# A nanobody against 1,4-dihydroxy-2-naphthoyl-CoA hydrolase

The nanobody covered a patch of strands, helices and neighbouring loops on a gammaproteobacterial 1,4-dihydroxy-2-naphthoyl-CoA hydrolase, where hydrophobic side chains lay among charged ones. All structures and effects on binding described here were computed, and none was measured.

Target sequence: MTERTLNAEVVIMTSFQDADPMGVIYHGNYFRYFEEARRVMMEKIDYGYLAMSASGYMWPIIDTAVRYVKPIQFNQEIRVTATLTEYENRLRTDYVIYDAESGKRLTKGHTTQVAVSIDEQEMCFVSPKALTDRLEAYFNAA

Starting nanobody: QVQLVESGGGLVQVGGSLRLSCVVSGSSLGISSVGWYRQAPGKRREMVADILIDGDTNYAGSVKGRFTISRDNAKKTSYLQMNNVKPEDTGVYYCRLDYLSSYWGQGTQVTVSS

Predicted starting complex, target first:
């Protein structure tokens, strides 16, 4: 793995509220689990939701995909990983969900986000310095 | 319930070494990653190092080559070995665990004197 890797992982207990009547996690709730791992990942570079807003940008998701390999039940401990795979023009984050006890892979997915200037309400073609400066500070010596 | 307690902070001379410890109680340390962050006066909290559940490590560029993170799962303890410390390493050091929720310790002060 290269020196320029930003990743994170979290352990989550799935909730009964997330499940369908059969006790299987509703497929739409997987994005909340991805978001928790992404939140921790972005906090490593001090670019969580508050910092994003303070920098003058929103980061809406413009694309996402999920591959459901095995179902997830409620009351299951899962380990969710997030890895930043692209940041120069878009933020692409890849996710994997594992059963925390067995280590078996349950889900793969990704999200792609774009910076949108709050003041100008325009999509940015290139990721703003608010993001890239934080990434460079994290990757490089001060 | 999960609790994190840092220790090992104190005064250290420029170029010296110090080892910080973070003891985790209440839940299994071996299920999730452990991270170390620091905050100097007037600055935002910044990530220093983490160790993932599989043992892979990540370091902020400012400490790479000088700091080493490790973990002893039997003792439910993470260590941050700080070598060749610099004045900019001064701050309060916190450990963090993302297991069922995000938990922080109370912090331990490290002061690097010239």
């Amino acid at each position: 793995m290269t020196e320029r890797t930003l990743n994170a992982e979290v352990v989550i207990m799935t909730s009964f509220q997330d499940a369908d009547p059969m006790g299987v996690i509703y497929h739409g709730n997987y994005f909340r689990y991805f978001e928790e791992a992404r939140r921790v990942m972005m906090e490593k570079i001090d670019y969580g939701y508050l910092a994003m807003s303070a920098s003058g940008y929103m980061w809406p998701i413009i694309d996402t995909a999920v591959r459901y390999v095995k179902p997830i039940q409620f009351n299951q401990e899962i380990r969710v990983t997030a890895t930043l795979t692209e940041y120069e023009n878009r933020l692409r984050t890849d996710y994997v969900i594992y059963d925390a006890e067995s280590g078996k892979r349950l889900t793969k997915g990704h999200t792609t986000q774009v910076a949108v200037s709050i003041d100008e309400q325009e999509m940015c073609f290139v990721s703003p310095k608010a993001l890239t400066d934080r990434l460079e500070a994290y990757f490089n010596a001060a | 319930q999960v609790q994190l307690v840092e220790s090992g902070g104190g005064l250290v001379q420029v170029g010296g070494s110090l080892r910080l410890s973070c003891v985790v109680s209440g839940s299994s340390l071996g299920i999730s990653s452990v991270g170390w962050y620091r905050q100097a006066p007037g600055k935002r909290r910044e990530m220093v190092a983490d160790i993932l559940i599989d043992g892979d490590t990540n370091y902020a560029g400012s400490v790479k080559g000088r700091f080493t993170i490790s973990r002893d799962n039997a003792k439910k303890t993470s260590y941050l070995q700080m070598n060749n410390v610099k004045p900019e390493d001064t701050g309060v050091y916190y450990c963090r665990l993302d297991y069922l929720s995000s938990y922080w310790g109370q912090g331990t002060q490290v002061t690097v004197s010239s």

Residues were numbered sequentially along each chain, without an antibody scheme. The target's strands presented N7, E9 through M13, E77 and R79, and its helices presented R39, V40, E43, K44 and Y138. Each design was made from, and compared with, the best one so far, called the reference. All mutations were in the binder.

## The CDRs along the target's strands

L52E changed a CDR2 leucine that rested against target E9. Predicted binding after the mutation was far worse than that of the reference. No reliable complex emerged, plausibly because a carboxylate beside E9 replaced packing with repulsion.

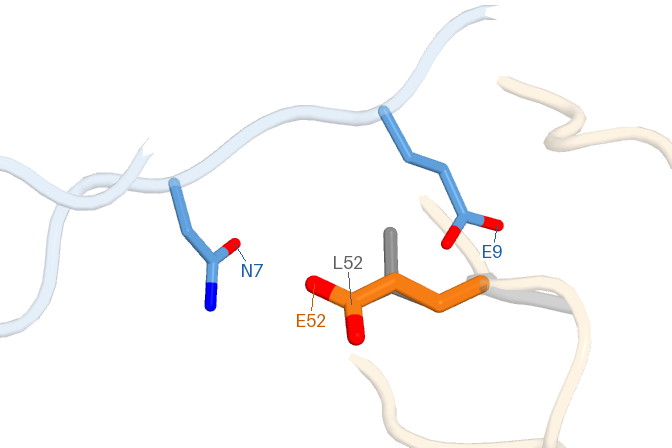
L52E overlaid on the reference pose near target N7 and E9, with the old side chain gray, the new one orange and target residues blue. These views use one predicted model apiece and draw its polar contacts as dashes; only those that persist from model to model count as bonds in the text.

Y99R replaced a CDR3 tyrosine that lay against target V11 and E77 and hydrogen-bonded to the latter. With arginine in place, modelled binding was far weaker than for the reference. The binder's placement became uncertain, suggesting that a charge complementary to E77 could not stand in for the ring and its hydroxyl.

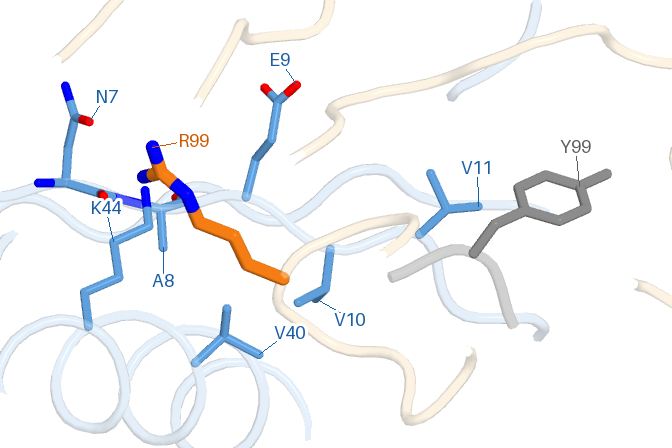
Y99R overlaid on the reference pose, with target N7 through V11, V40 and K44.

S33R lengthened a CDR1 side chain that touched target E9. The prediction marked this design as probably a much worse binder. It yielded no trustworthy pose, so the opposite charge apparently did not make up for arginine's bulk.

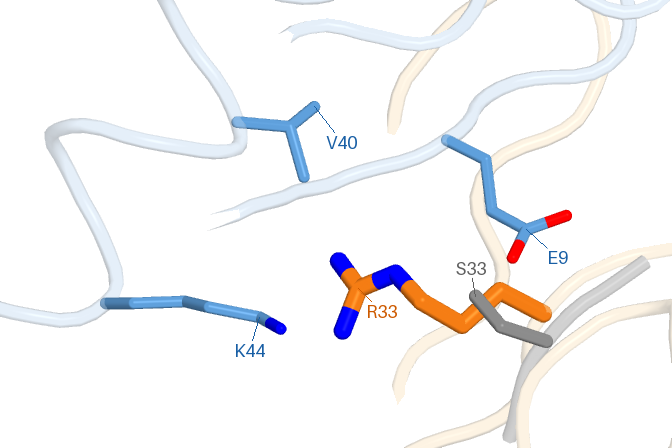
S33R beside target E9, V40 and K44.

## CDR3 between strand and helix

L100V shortened a leucine that contacted target V11, I12, M13 and E77 while its backbone hydrogen-bonded to that of V11. Computed binding after the change was worse than that of the reference. Valine kept the backbone bond but lost the packing, and elsewhere binder S62 met target A141. Leucine's longer reach probably mattered.

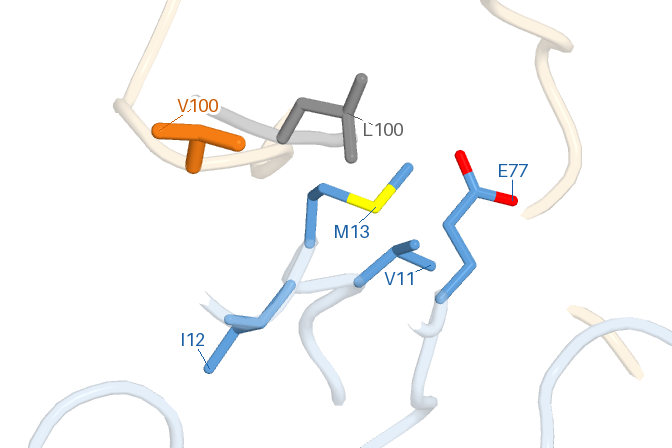
L100V beside target V11, I12, M13 and E77.

D98E extended an aspartate that sat against target V40 and shared a backbone hydrogen bond with V11. With glutamate there, binding was predicted to be far weaker than for the reference. The complex could not be modelled with confidence. Since the charge was unchanged, the extra methylene may have disrupted a close fit.

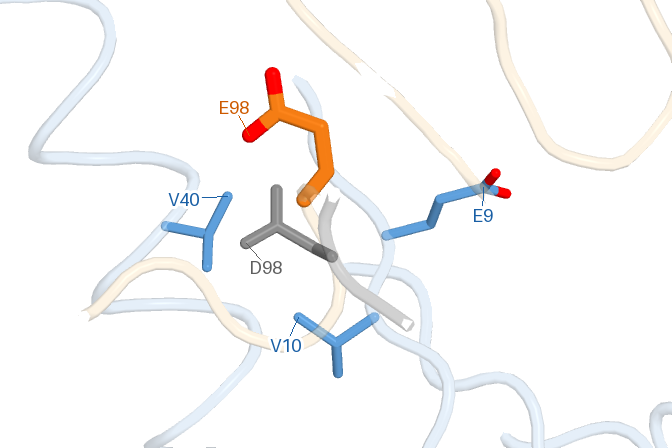
D98E beside target E9, V10 and V40.

S102P replaced a serine that hydrogen-bonded to target R39. The computed verdict was a probable large loss of binding. No dependable pose remained, perhaps because proline lacks a hydroxyl and an amide hydrogen and restricts the loop's backbone.

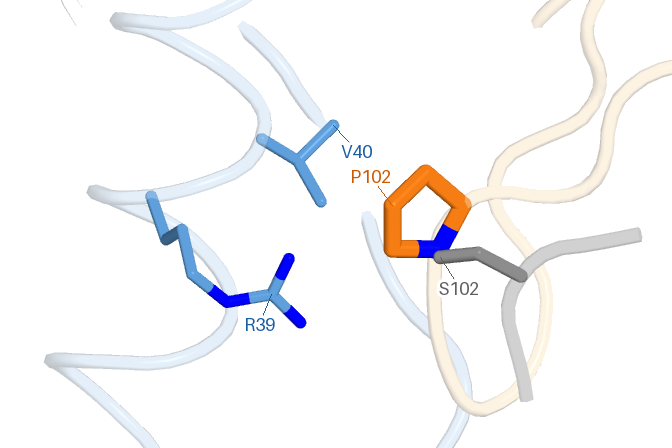
S102P beside target R39 and V40.

S102T added a methyl group to that same serine, the partner of target R39. Predicted binding afterwards was better than that of the reference, and this design became the new reference. Threonine kept the hydrogen bond. The contacts did not explain the gain, though branching may have steadied the loop.

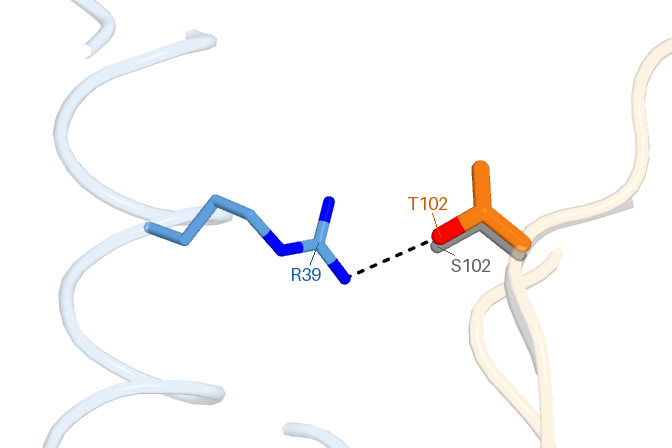
S102T beside target R39.

Y99R, now on the S102T background, removed the tyrosine that touched target V11 and E77. With it in place, expected binding was much weaker than for the reference. The pose was again unresolved, consistent with a need for the tyrosine's packing and hydrogen bond.

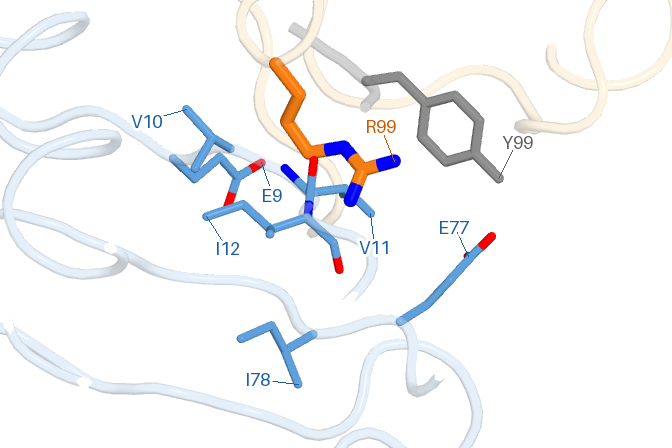
Y99R overlaid on the reference pose, with target E9 through I12, E77 and I78.

## CDR2 near target N7 and E9

N58F exchanged an asparagine that hydrogen-bonded to target N7 for an aromatic ring. The result was probably a far poorer binder, according to the prediction. No convincing arrangement was found. Phenylalanine's side chain could not supply that hydrogen bond and may also have been too large.

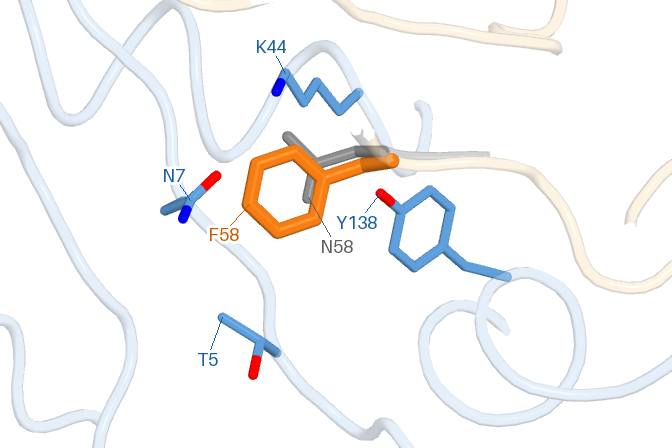
N58F overlaid on the reference pose, with target T5, N7, K44 and Y138.

I53T altered an isoleucine that leaned on target E9 and R79 and bonded to E9 through its backbone. Modelled binding after the mutation was better than that of the reference, so I53T was carried forward with S102T. Threonine retained the backbone bond and the R79 contact, and traded packing against E9 for a further hydrogen bond to it. A small hydroxyl-bearing residue likely suited this charged patch better than a hydrocarbon.

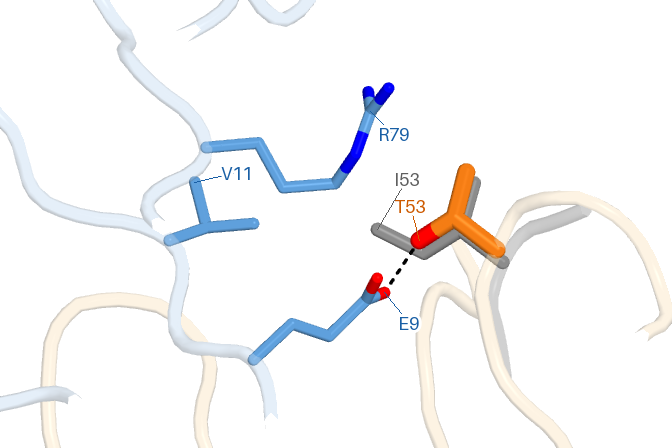
I53T beside target E9, V11 and R79.

N58D put a carboxylate in place of the amide that bonded to target N7. With aspartate there, computed binding was far weaker than for the reference. D58 left N7 to touch and hydrogen-bond to target Y138, while binder G61 lost its backbone bond to Y138. Together with N58F, this suggested a need for a neutral polar group able to engage N7.

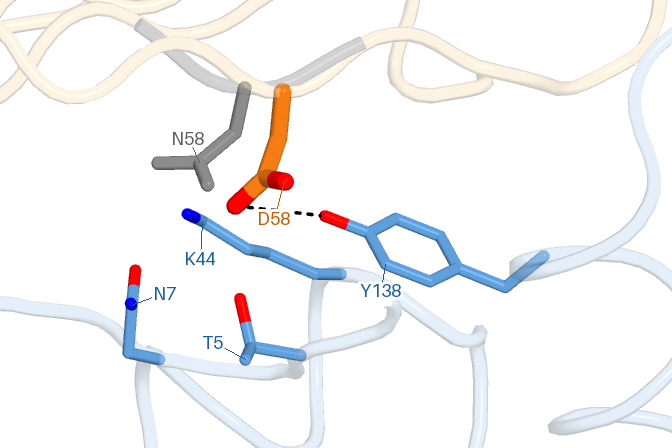
N58D beside target T5, N7, K44 and Y138.

## CDR3 near target E43 and E77

R96W removed an arginine that formed a salt bridge with target E43 but also lay near the positive target R39. The prediction pointed to a much worse binder. The complex had no well-defined pose. Losing the salt bridge, or fitting in a bulky indole, probably cost more than any relief from repulsion returned.

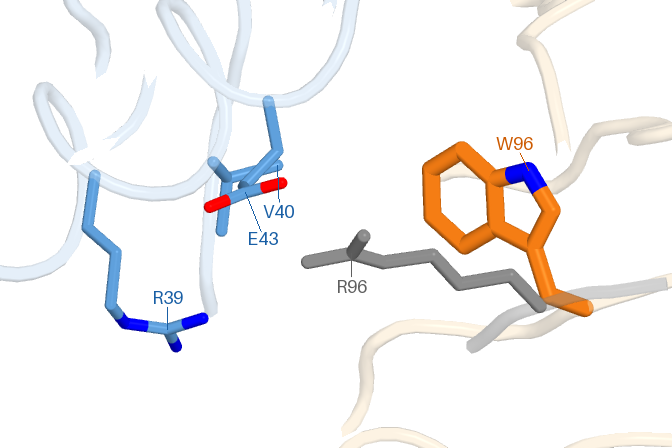
R96W beside target R39, V40 and E43.

Y99R was next made on the I53T/S102T reference, where the tyrosine still contacted target V11 and E77. Binding after this mutation was predicted to be far worse than that of the reference. The binder once more lacked a reliable placement, implying that the threonines had not eased its dependence on Y99.

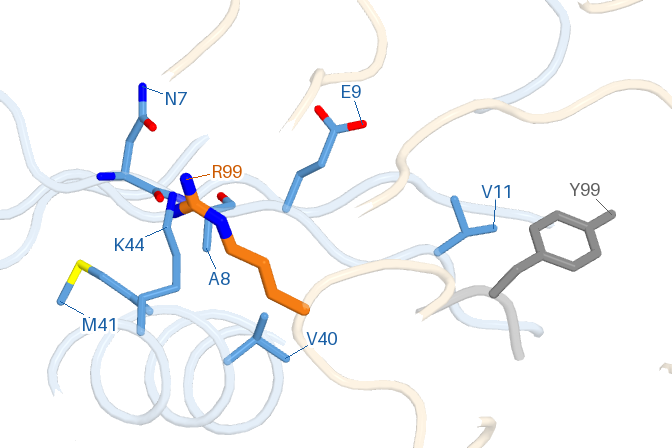
Y99R overlaid on the reference pose, with target N7, A8, E9, V11, V40, M41 and K44.

## CDR1 and CDR2 along the target's N-terminal segment

S33A took the hydroxyl off the serine adjoining target E9. With alanine in place, modelled binding was about the same as for the reference, and serine was retained. Alanine still touched E9 and made a backbone hydrogen bond to it. Set beside S33R, this suggested that small size mattered more than the hydroxyl.

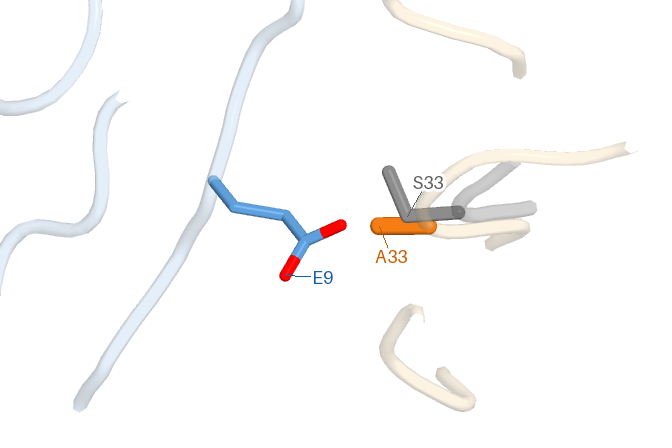
S33A beside target E9.

D56Y replaced a CDR2 aspartate that only grazed target N7. The prediction indicated a probably better binder, which became the reference. Tyrosine brushed target E3, T5 and N7, too lightly to explain the gain. Removing a negative charge near E3 may have helped.

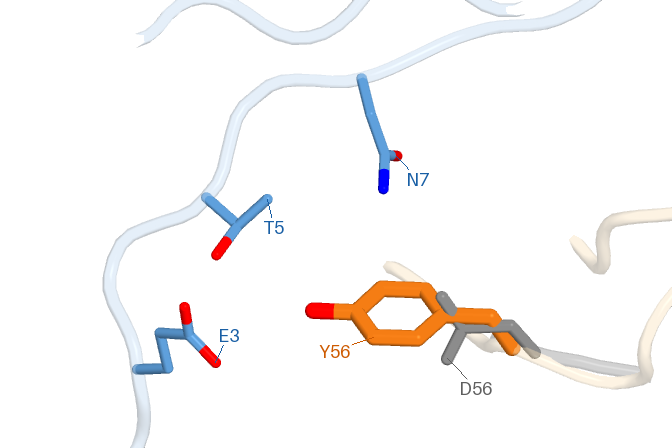
D56Y beside target E3, T5 and N7.

## The whole interface

The best design was I53T/D56Y/S102T. Its predicted binding was far better than that of the starting nanobody, and its interface was modelled with confidence.

Final nanobody: QVQLVESGGGLVQVGGSLRLSCVVSGSSLGISSVGWYRQAPGKRREMVADILTDGYTNYAGSVKGRFTISRDNAKKTSYLQMNNVKPEDTGVYYCRLDYLSTYWGQGTQVTVSS

Relative to the start, binder L29 had gained contact with target E77, binder K64 with target T2, and binder D98 with target V10. The hydrogen bond from binder T102 to target R39 was no longer among the contacts, leaving its importance uncertain.

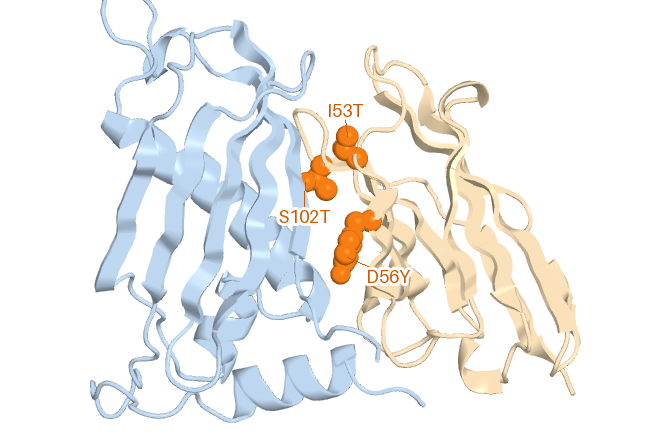
The final complex, with the target pale blue, the binder pale orange and the I53T/D56Y/S102T side chains as orange spheres.

The predictions favored a CDR3 fitted closely to the target strand around V11: a short aspartate at binder position 98, tyrosine at 99 and a full-length leucine at 100. They also favored arginine at 96, paired with target E43, and threonine at 102. Around target E9, the preferred binder residues were a small one at 33, leucine at 52 and a hydrogen-bonding threonine at 53. Near target N7, they were a neutral amide at 58 and tyrosine over aspartate at 56. Binder R44 and D50 formed salt bridges with target D46 and K44, and binder M47, A60 and G61 met target Y138, but these positions were not varied.

The changes to avoid, by the same predictions, were an acid at binder position 52 or 58, bulk at 33, 58 or 96, extra length at 98, arginine at 99, a shorter side chain at 100 and proline at 102.